User: Which surface of this DUF503 domain-containing protein does my antibody Fv cover?

Target: MYVGTIKIYLVANWVHSLKEKRMIIKSLASKVRNKFNVSIAEIGNQDLHQSIVLGIACIGSDYVYADNIIEDVLNFIEKSTDAYVSNVEKEIISL

Starting design: VH: QVQLVQSGAEVKKPGASVKVSCKASGYTFLDLPINWMRQAPGQGLEWMGWIRPVDGWTTYADKFQGRVTFTLDTSISTAYMELSRLRSDDTAVYYCARRAFSDDGDQLVLAIWGQGTLVTVSS VL: DVVMTQSPLSLPVTLGQPASISCRSSQSLLDNDGDSYLHWYLQKPGQSPQLLIYLASNRVSGVPDRFSGSGSGTDFTLKISRVEAEDVGVYYCMQDFHLPYTFGQGTKLEIK

Co-folded model of the target and the binder:
């Protein structure tokens, strides 16, 4: 069993409140959940309104399948958000 | 005040290219993507894609992939849309637009539009 | 691509009377929190589109309260309670839940 994981670091310099940040995250997470069978959540910097850390995970029967899902999710996020992707940390774990 | 000001009307022959400019003012240009739409005469609106100024990331609608290029000159807060291999059915008004926020912090989809640029493709 | 279908495509209205415009999406625009990513624009003659309603029912600041939006998921309605001369133009629904973003065909509102 393989678990595909990715942390995506986003910067949204126009955001001036935690409410504005939550709306960005809500919109993006909803679009990801609609298109992909993955878990997605904000996993860091919850008290910083211009910095977003998203965690995403999937389960696959093989490495290539899990890796493809994670790469497709990353590409979709990059196309779907106004926020700048500043860093990405991907890991495919064998369990 | 936030404004998007576009370049003037263009007349082109089939097979040529056109480059439309969109100059932003009244906000930090790097903060928000510029979206491009077009509207053929007497027709509806069509989304072409967007460019994010901070890193130059582009997303193109599949219909325009391979013919359209979005570029930037960040030193003058200007976005560009170039459409190549023009056909008569590319005759349209081309718009740039960006998002805004409501007073309550909601994202407003494409709330600020340029004035439009008529591109006419004729033989 | 998500197809947005408006009805009617032509809407002649007597001044002071109500008007209603329907928009249907070929796919659901509803998220898990109950928001529908459906927006309404007015393009007055010779002008750029202006946003009227966002997320199905929220009026943009400065838009007259005679404009109201309703609906969820796939079926949406824009209502004008009393049509004024300045309301003439083409109304578009638009979705940004799915890529590519797509617009309805437009509804031309005219004073008869």
């Amino acid at each position: 069993m393989y678990v595909g994981t990715i942390k995506i670091y986003l910067v949204a310099n126009w955001v001036h409140s935690l409410k504005e940040k939550r709306m960005i995250i809500k919109s993006l997470a909803s679009k990801v959940r609609n298109k992909f069978n993955v878990s997605i959540a904000e996993i860091g910097n919850q008290d910083l309104h211009q910095s977003i850390v998203l965690g995403i995970a999937c389960i696959g029967s093989d490495y290539v399948y899990a890796d493809n899902i994670i790469e497709d999710v990353l590409n979709f996020i990059e196309k779907s958000t106004d926020a700048y992707v500043s860093n990405v940390e991907k890991e495919i774990i064998s369990l | 005040q936030v404004q998007l000001v576009q370049s003037g009307a263009e007349v082109k022959k089939p097979g040529a290219s056109v480059k439309v400019s969109c100059k932003a003012s009244g906000y930090t240009f790097l903060d928000l993507p510029i979206n491009w739409m077009r509207q053929a005469p007497g027709q509806g609106l069509e989304w072409m894609g967007w460019i994010r100024p901070v890193d130059g990331w582009t997303t193109y609608a599949d219909k325009f992939q391979g013919r359209v290029t979005f570029t930037l000159d960040t030193s003058i807060s200007t976005a560009y849309m170039e459409l190549s291999r023009l056909r008569s059915d590319d005759t349209a008004v081309y718009y740039c637009a960006r998002r805004a926020f409501s007073d309550d912090g909601d994202q407003l989809v494409l709330a600020i539009w340029g004035q439009g640029t008529l591109v006419t493709v004729s033989s | 691509d998500v197809v947005m279908t408006q009805s009617p495509l032509s809407l002649p209205v007597t001044l002071g009377q109500p008007a209603s415009i329907s928009c249907r999406s070929s796919q659901s625009l509803l998220d898990n929190d109950g928001d529908s990513y459906l927006h309404w624009y007015l393009q007055k003659p010779g002008q750029s589109p202006q946003l009227l309603i966002y997320l199905a029912s929220n009026r943009v600041s400065g838009v007259p309260d005679r404009f109201s939006g309703s609906g969820s998921g796939t079926d949406f309605t824009l209502k004008i309670s009393r049509v004024e001369a300045e309301d003439v133009g083409v109304y578009y629904c638009m979705q940004d839940f799915h890529l590519p973003y797509t617009f309805g065909q437009g509804t031309k509102l005219e004073i008869k």

Expert: It covers two helical stretches and the nearby loops. VL lies mainly along the target's helix from Lys26 to Asn34. VH covers the target's Trp14, the helical residues from Lys19 to Ile24, and the segment from Glu78 to Tyr84, where a helix ends and a loop carrying Asp82 leads into a strand.

Numbering is sequential along each chain, with no antibody scheme applied. The structures and binding changes described here are a computational model's predictions, not experimental observations.

User: What happens in the first step, VH Arg99 to Tyr?

Expert: Computed binding goes down sharply. Arg99, in CDR-H3, forms a salt bridge with the target's Asp82, although it also sits near the target's positive Lys31. With Tyr, the antibody has no reliable predicted placement. A bulky neutral ring probably cannot substitute for the charge that pairs with Asp82, and Arg stays.

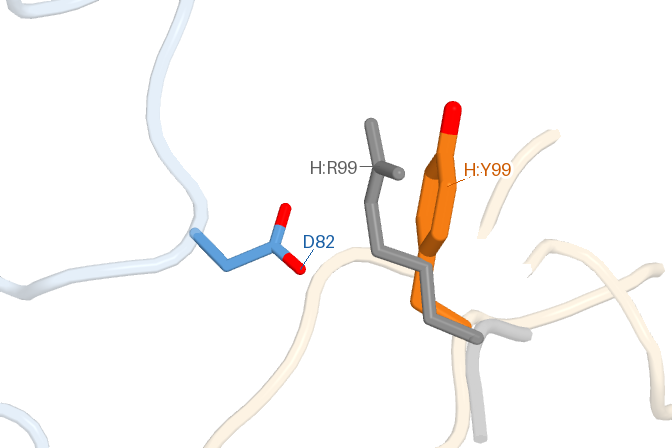
VH Arg99 to Tyr is overlaid on the earlier pose near target Asp82, with the old side chain gray, the new one orange and the target blue. Here and below, any dashes link polar atoms that lie close in one sampled model; the description keeps to bonds found in a majority of the models.

User: What about VL His98 to Ser?

Expert: This mutation also sends computed binding far down. His98, in CDR-L3, only grazes the target's Asn34, yet the Ser variant cannot be placed with confidence. So faint a contact does not explain the loss, though the ring may help shape its own loop. The starting design remains the best design so far.

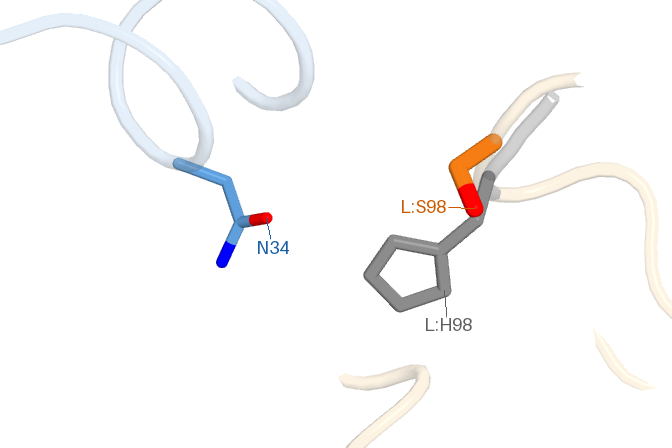
VL His98 to Ser is overlaid on the earlier pose beside target Asn34.

User: And VH Trp57 to Lys?

Expert: Computed binding goes up. In CDR-H2, Trp57 rests against the target's Glu78 and hydrogen-bonds to its backbone. Lys instead forms a salt bridge with the Glu78 side chain, suggesting that a complementary charge suits this spot better than a large ring. Elsewhere, VH Leu108 gains contact with the target's Trp14. Lys57 is carried forward.

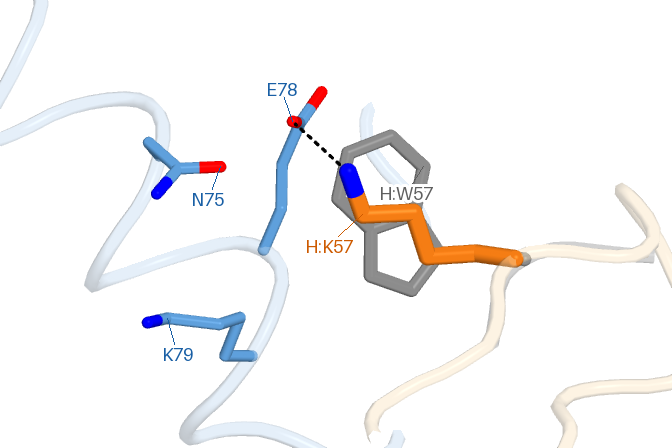
VH Trp57 to Lys is shown with target Asn75, Glu78 and Lys79.

User: How does VL Asp31 to His fare on that design?

Expert: Computed binding goes down a long way. In the best design so far, this CDR-L1 Asp just brushes the target's Lys26 and Ser30, although it forms a salt bridge with Lys26 in the starting structure. The His variant yields no dependable arrangement. Negative charge may matter near this lysine even when direct contact is slight, and Asp is kept.

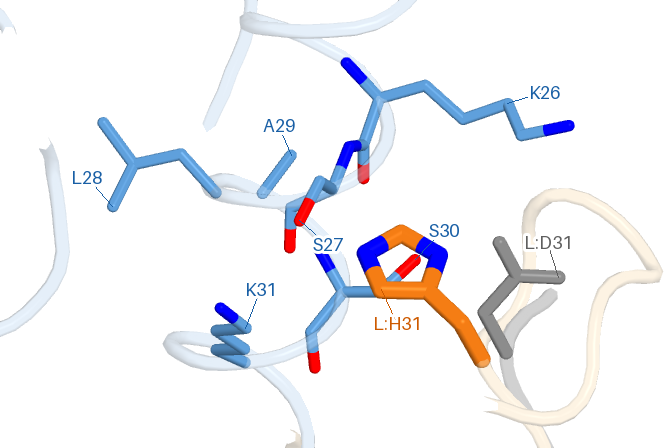
VL Asp31 to His is overlaid on the earlier pose along target Lys26 to Lys31.

User: What does VL Asp35 to Arg do?

Expert: It drives computed binding steeply down. Asp35, also in CDR-L1, makes a salt bridge with the target's Lys26, and with Arg the position of the antibody becomes uncertain. The likely cause is charge reversal, which would turn an attraction into a repulsion. Asp35 stays.

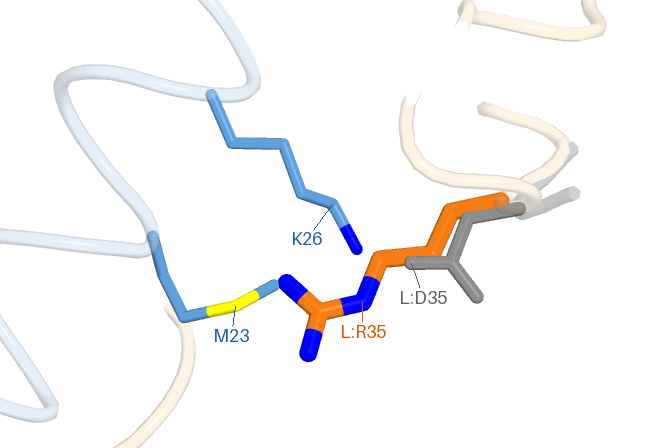
VL Asp35 to Arg is overlaid on the earlier pose near target Met23 and Lys26.

User: What follows from VH Gln107 to Asp?

Expert: Computed binding goes down. Gln107, in CDR-H3, lightly touches the target's Met23, whereas Asp has no lasting contact. VH Asp31 gains a backbone hydrogen bond to the target's Trp14, but VH Leu108 loses contact with that residue, and VH Leu32 with the target's Asp82. A short, charged side chain is plausibly a poor neighbour for nonpolar methionine. The mutation is dropped.

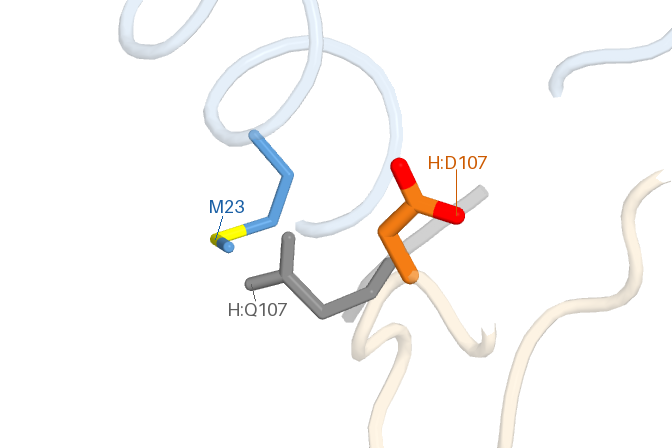
VH Gln107 to Asp is shown with target Met23.

User: And if the step is VH Val54 to Ala?

Expert: Computed binding stays about level. Both side chains lie against the target's Tyr84, so a single methyl group seems enough for this CDR-H2 contact. With no clear gain, the best design so far keeps Val.

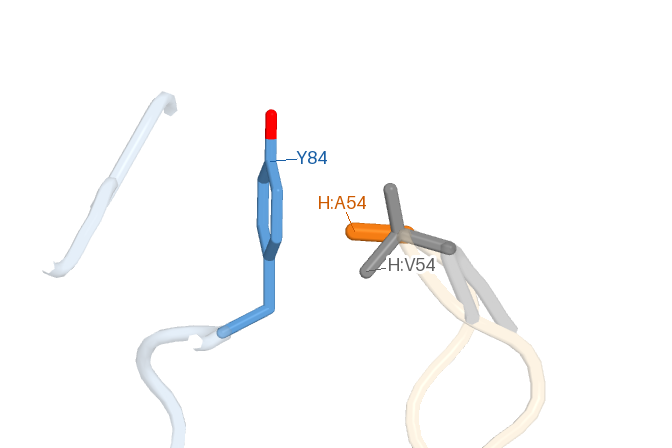
VH Val54 to Ala is shown with target Tyr84.

User: How about VH Leu32 to Tyr?

Expert: With Tyr, computed binding goes down. Leu32, in CDR-H1, touches both Trp14 and Asp82 of the target, while Tyr keeps only Trp14. VH Asp106 also loses a salt bridge to the target's Lys19, and VH Leu108 comes away from Trp14.

VH Trp50, Arg99 and Gln107 gain contacts with the target's Thr81, Trp14 and Ile24, respectively, but these apparently do not compensate. The larger ring may fit less well between Trp14 and Asp82. Leu is retained.

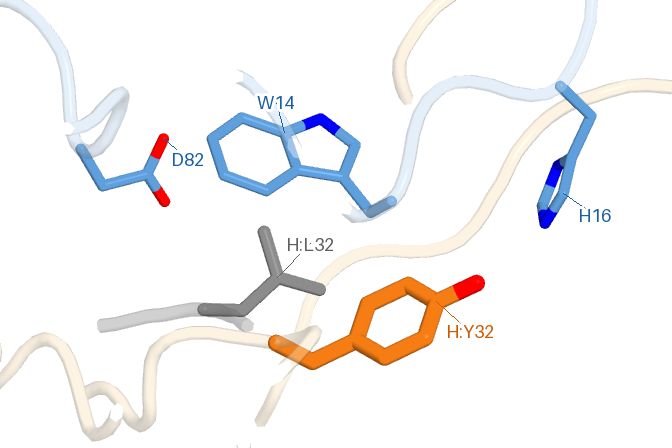
VH Leu32 to Tyr is shown with target Trp14, His16 and Asp82.

User: What is the effect of VH Pro33 to Ala?

Expert: Computed binding goes up markedly. Pro33 simply rests against the target's Asp82, whereas Ala makes a backbone hydrogen bond to it. Proline has no backbone NH to donate, so freeing that group probably accounts for the gain. VH Arg52 also picks up contact with Asp82, while giving up a hydrogen bond to the backbone of the target's Ala83. Ala33 joins Lys57 in the best design so far.

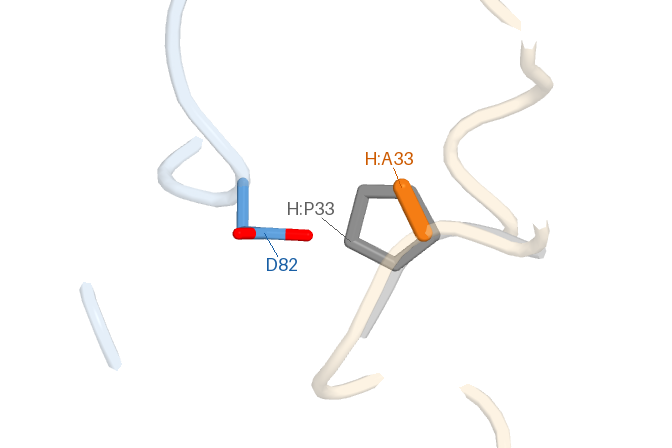
VH Pro33 to Ala is shown with target Asp82.

User: With Ala33 beside it, what does VH Leu32 to Tyr do?

Expert: Here computed binding goes down heavily. Tyr again holds on to the target's Trp14 but loses the contact Leu makes with Asp82, and VH Leu108 again parts from Trp14. Since Tyr does worse beside either Pro or Ala, the difficulty seems to lie with the ring itself. Leu32 stays.

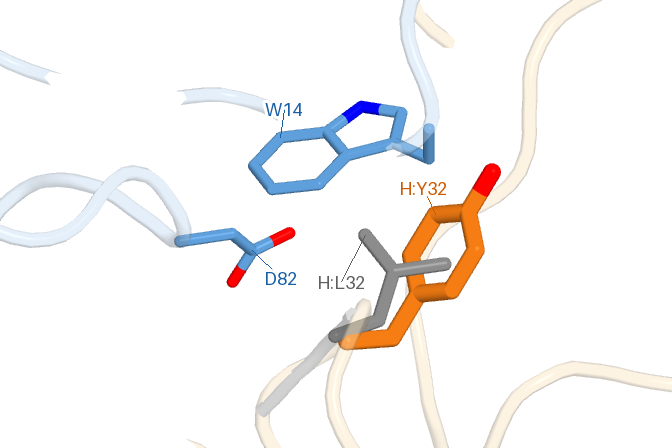
VH Leu32 to Tyr is shown with target Trp14 and Asp82.

User: What comes of VH Arg52 to Ser?

Expert: Computed binding goes down by a wide margin. From CDR-H2, Arg52 hydrogen-bonds to the backbone of the target's Glu78 and Thr81 and lies against Asp82, Ala83 and Tyr84. No trustworthy complex emerges with Ser, which is presumably too short to span those groups at the end of the helix. Arg is kept.

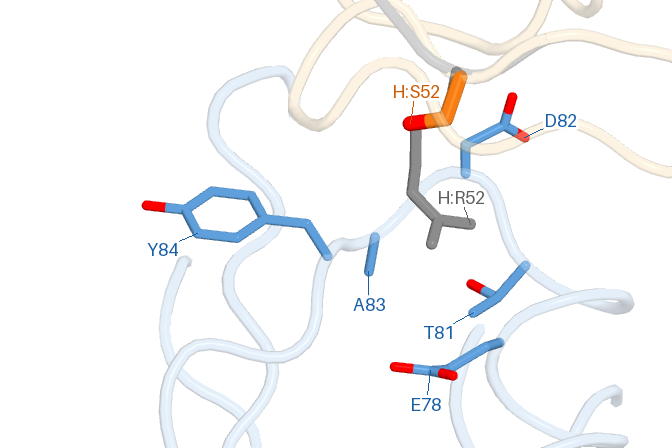
VH Arg52 to Ser is overlaid on the earlier pose with target Glu78, Thr81, Asp82, Ala83 and Tyr84.

User: And VH Leu108 to Asn?

Expert: There is little change in computed binding. Leu108, in CDR-H3, sits against the target's Trp14, while Asn only skims Met23 and Asp82. The Leu108 contact therefore looks dispensable, and its loss alone is unlikely to explain the earlier declines. The best design so far still carries Leu.

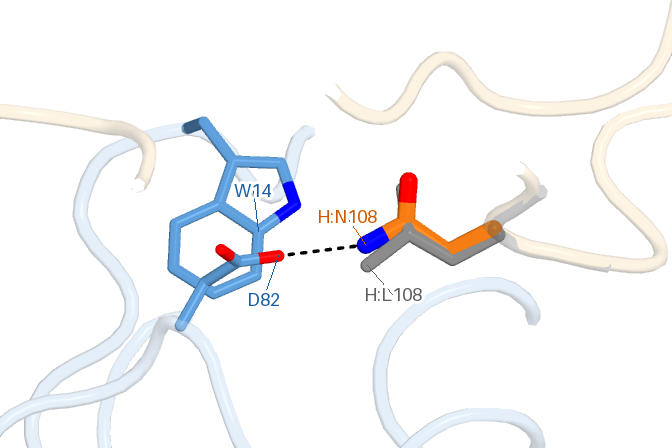
VH Leu108 to Asn is shown with target Trp14 and Asp82.

User: What about VH Arg99 to Lys together with VH Gln107 to Tyr?

Expert: For the pair, computed binding goes up. Lys99 preserves the salt bridge to the target's Asp82 without Arg's close approach to the target's Lys31. Tyr107 settles against the target's Met23, where Gln at this stage only grazes Ser27. VH Asp31 gains a backbone hydrogen bond to the target's Trp14 and loses contact with Asn13, and VH Arg52 leaves the target's Tyr84.

Less repulsion and better nonpolar contact could both help, but neither mutation is tested alone, so neither can take the credit. Both are carried forward.

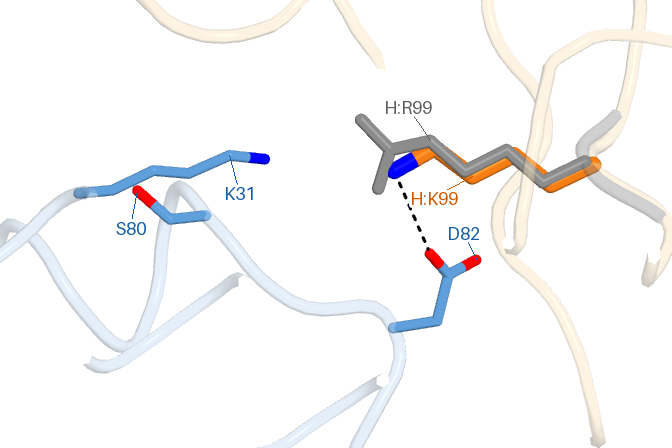
VH Arg99 to Lys is shown with target Lys31, Ser80 and Asp82.

User: How do VH Asp31 to Gly and VH Asp104 to Glu fare together?

Expert: Computed binding holds roughly steady. Gly31 gives up Asp's backbone hydrogen bond and most of its contact with the target's Trp14, while Glu104 keeps the backbone hydrogen bond to the target's Lys19. VH Phe101 and Leu108 gain contacts with the target's Val15 and Ile24, respectively. Gains and losses may cancel, or each may be minor. Neither mutation is adopted.

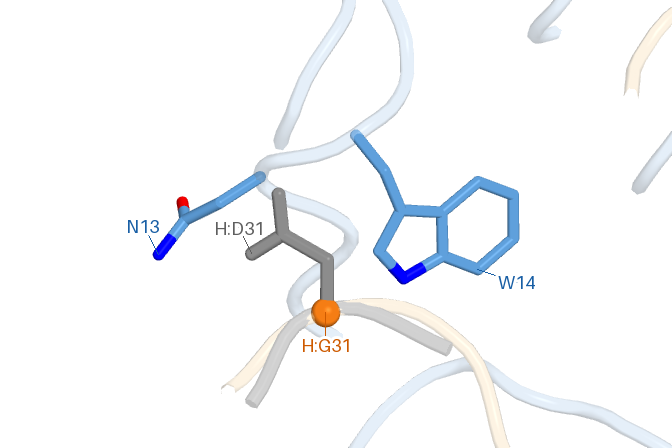
VH Asp31 to Gly is shown with target Asn13 and Trp14.

User: And VH Asp31 to Pro?

Expert: That takes computed binding down. Pro still lies against the target's Trp14 but lacks the backbone hydrogen bond, and VH Trp50 loses contact with the target's Asp82. The Gly variant lacks the same bond at no clear cost, albeit alongside another mutation, so proline's rigidity may be the greater problem. Asp31 stays.

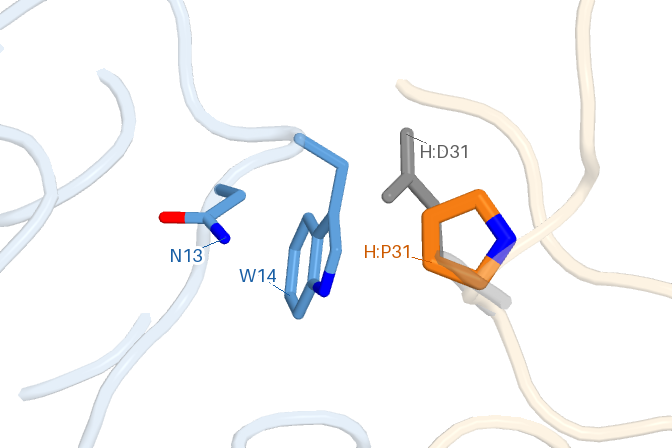
VH Asp31 to Pro is shown with target Asn13 and Trp14.

User: Which design ranks highest overall?

Expert: It is the one combining VH Pro33 to Ala, Trp57 to Lys, Arg99 to Lys and Gln107 to Tyr, with VL unchanged. Its computed binding is far above that of the starting design, and its interface is predicted with confidence.

Final design: VH: QVQLVQSGAEVKKPGASVKVSCKASGYTFLDLAINWMRQAPGQGLEWMGWIRPVDGKTTYADKFQGRVTFTLDTSISTAYMELSRLRSDDTAVYYCARKAFSDDGDYLVLAIWGQGTLVTVSS VL: DVVMTQSPLSLPVTLGQPASISCRSSQSLLDNDGDSYLHWYLQKPGQSPQLLIYLASNRVSGVPDRFSGSGSGTDFTLKISRVEAEDVGVYYCMQDFHLPYTFGQGTKLEIK

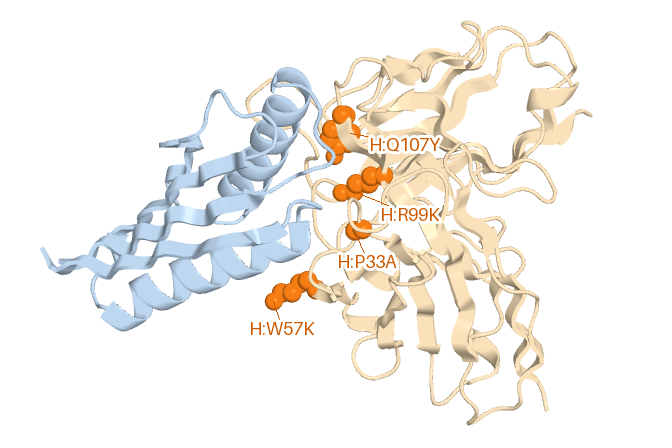
The whole final complex is shown with the target pale blue, the binder pale orange and the side chains that differ from the start as orange spheres.

User: What does this target want from a binder?

Expert: The predictions favor matched charges and backbone hydrogen bonds. Around the target's Glu78 and Asp82, that means positive side chains at VH 57 and 99, a long hydrogen-bonding Arg at VH 52, and a residue with a free backbone NH, such as Ala, at VH 33. Near the target's Lys26, they favor acidic residues at VL 31 and 35.

For nonpolar contact, they favor Leu at VH 32 against the target's Trp14 and, at least alongside VH Lys99, Tyr at VH 107 against the target's Met23. VH 54 and 108 appear more forgiving, while VL His98 is worth keeping despite its slight contact.

They weigh against Tyr at VH 32 or 99, Pro at VH 31 or 33, Asp at VH 107, a short side chain at VH 52, and loss of the negative charges facing the target's Lys26.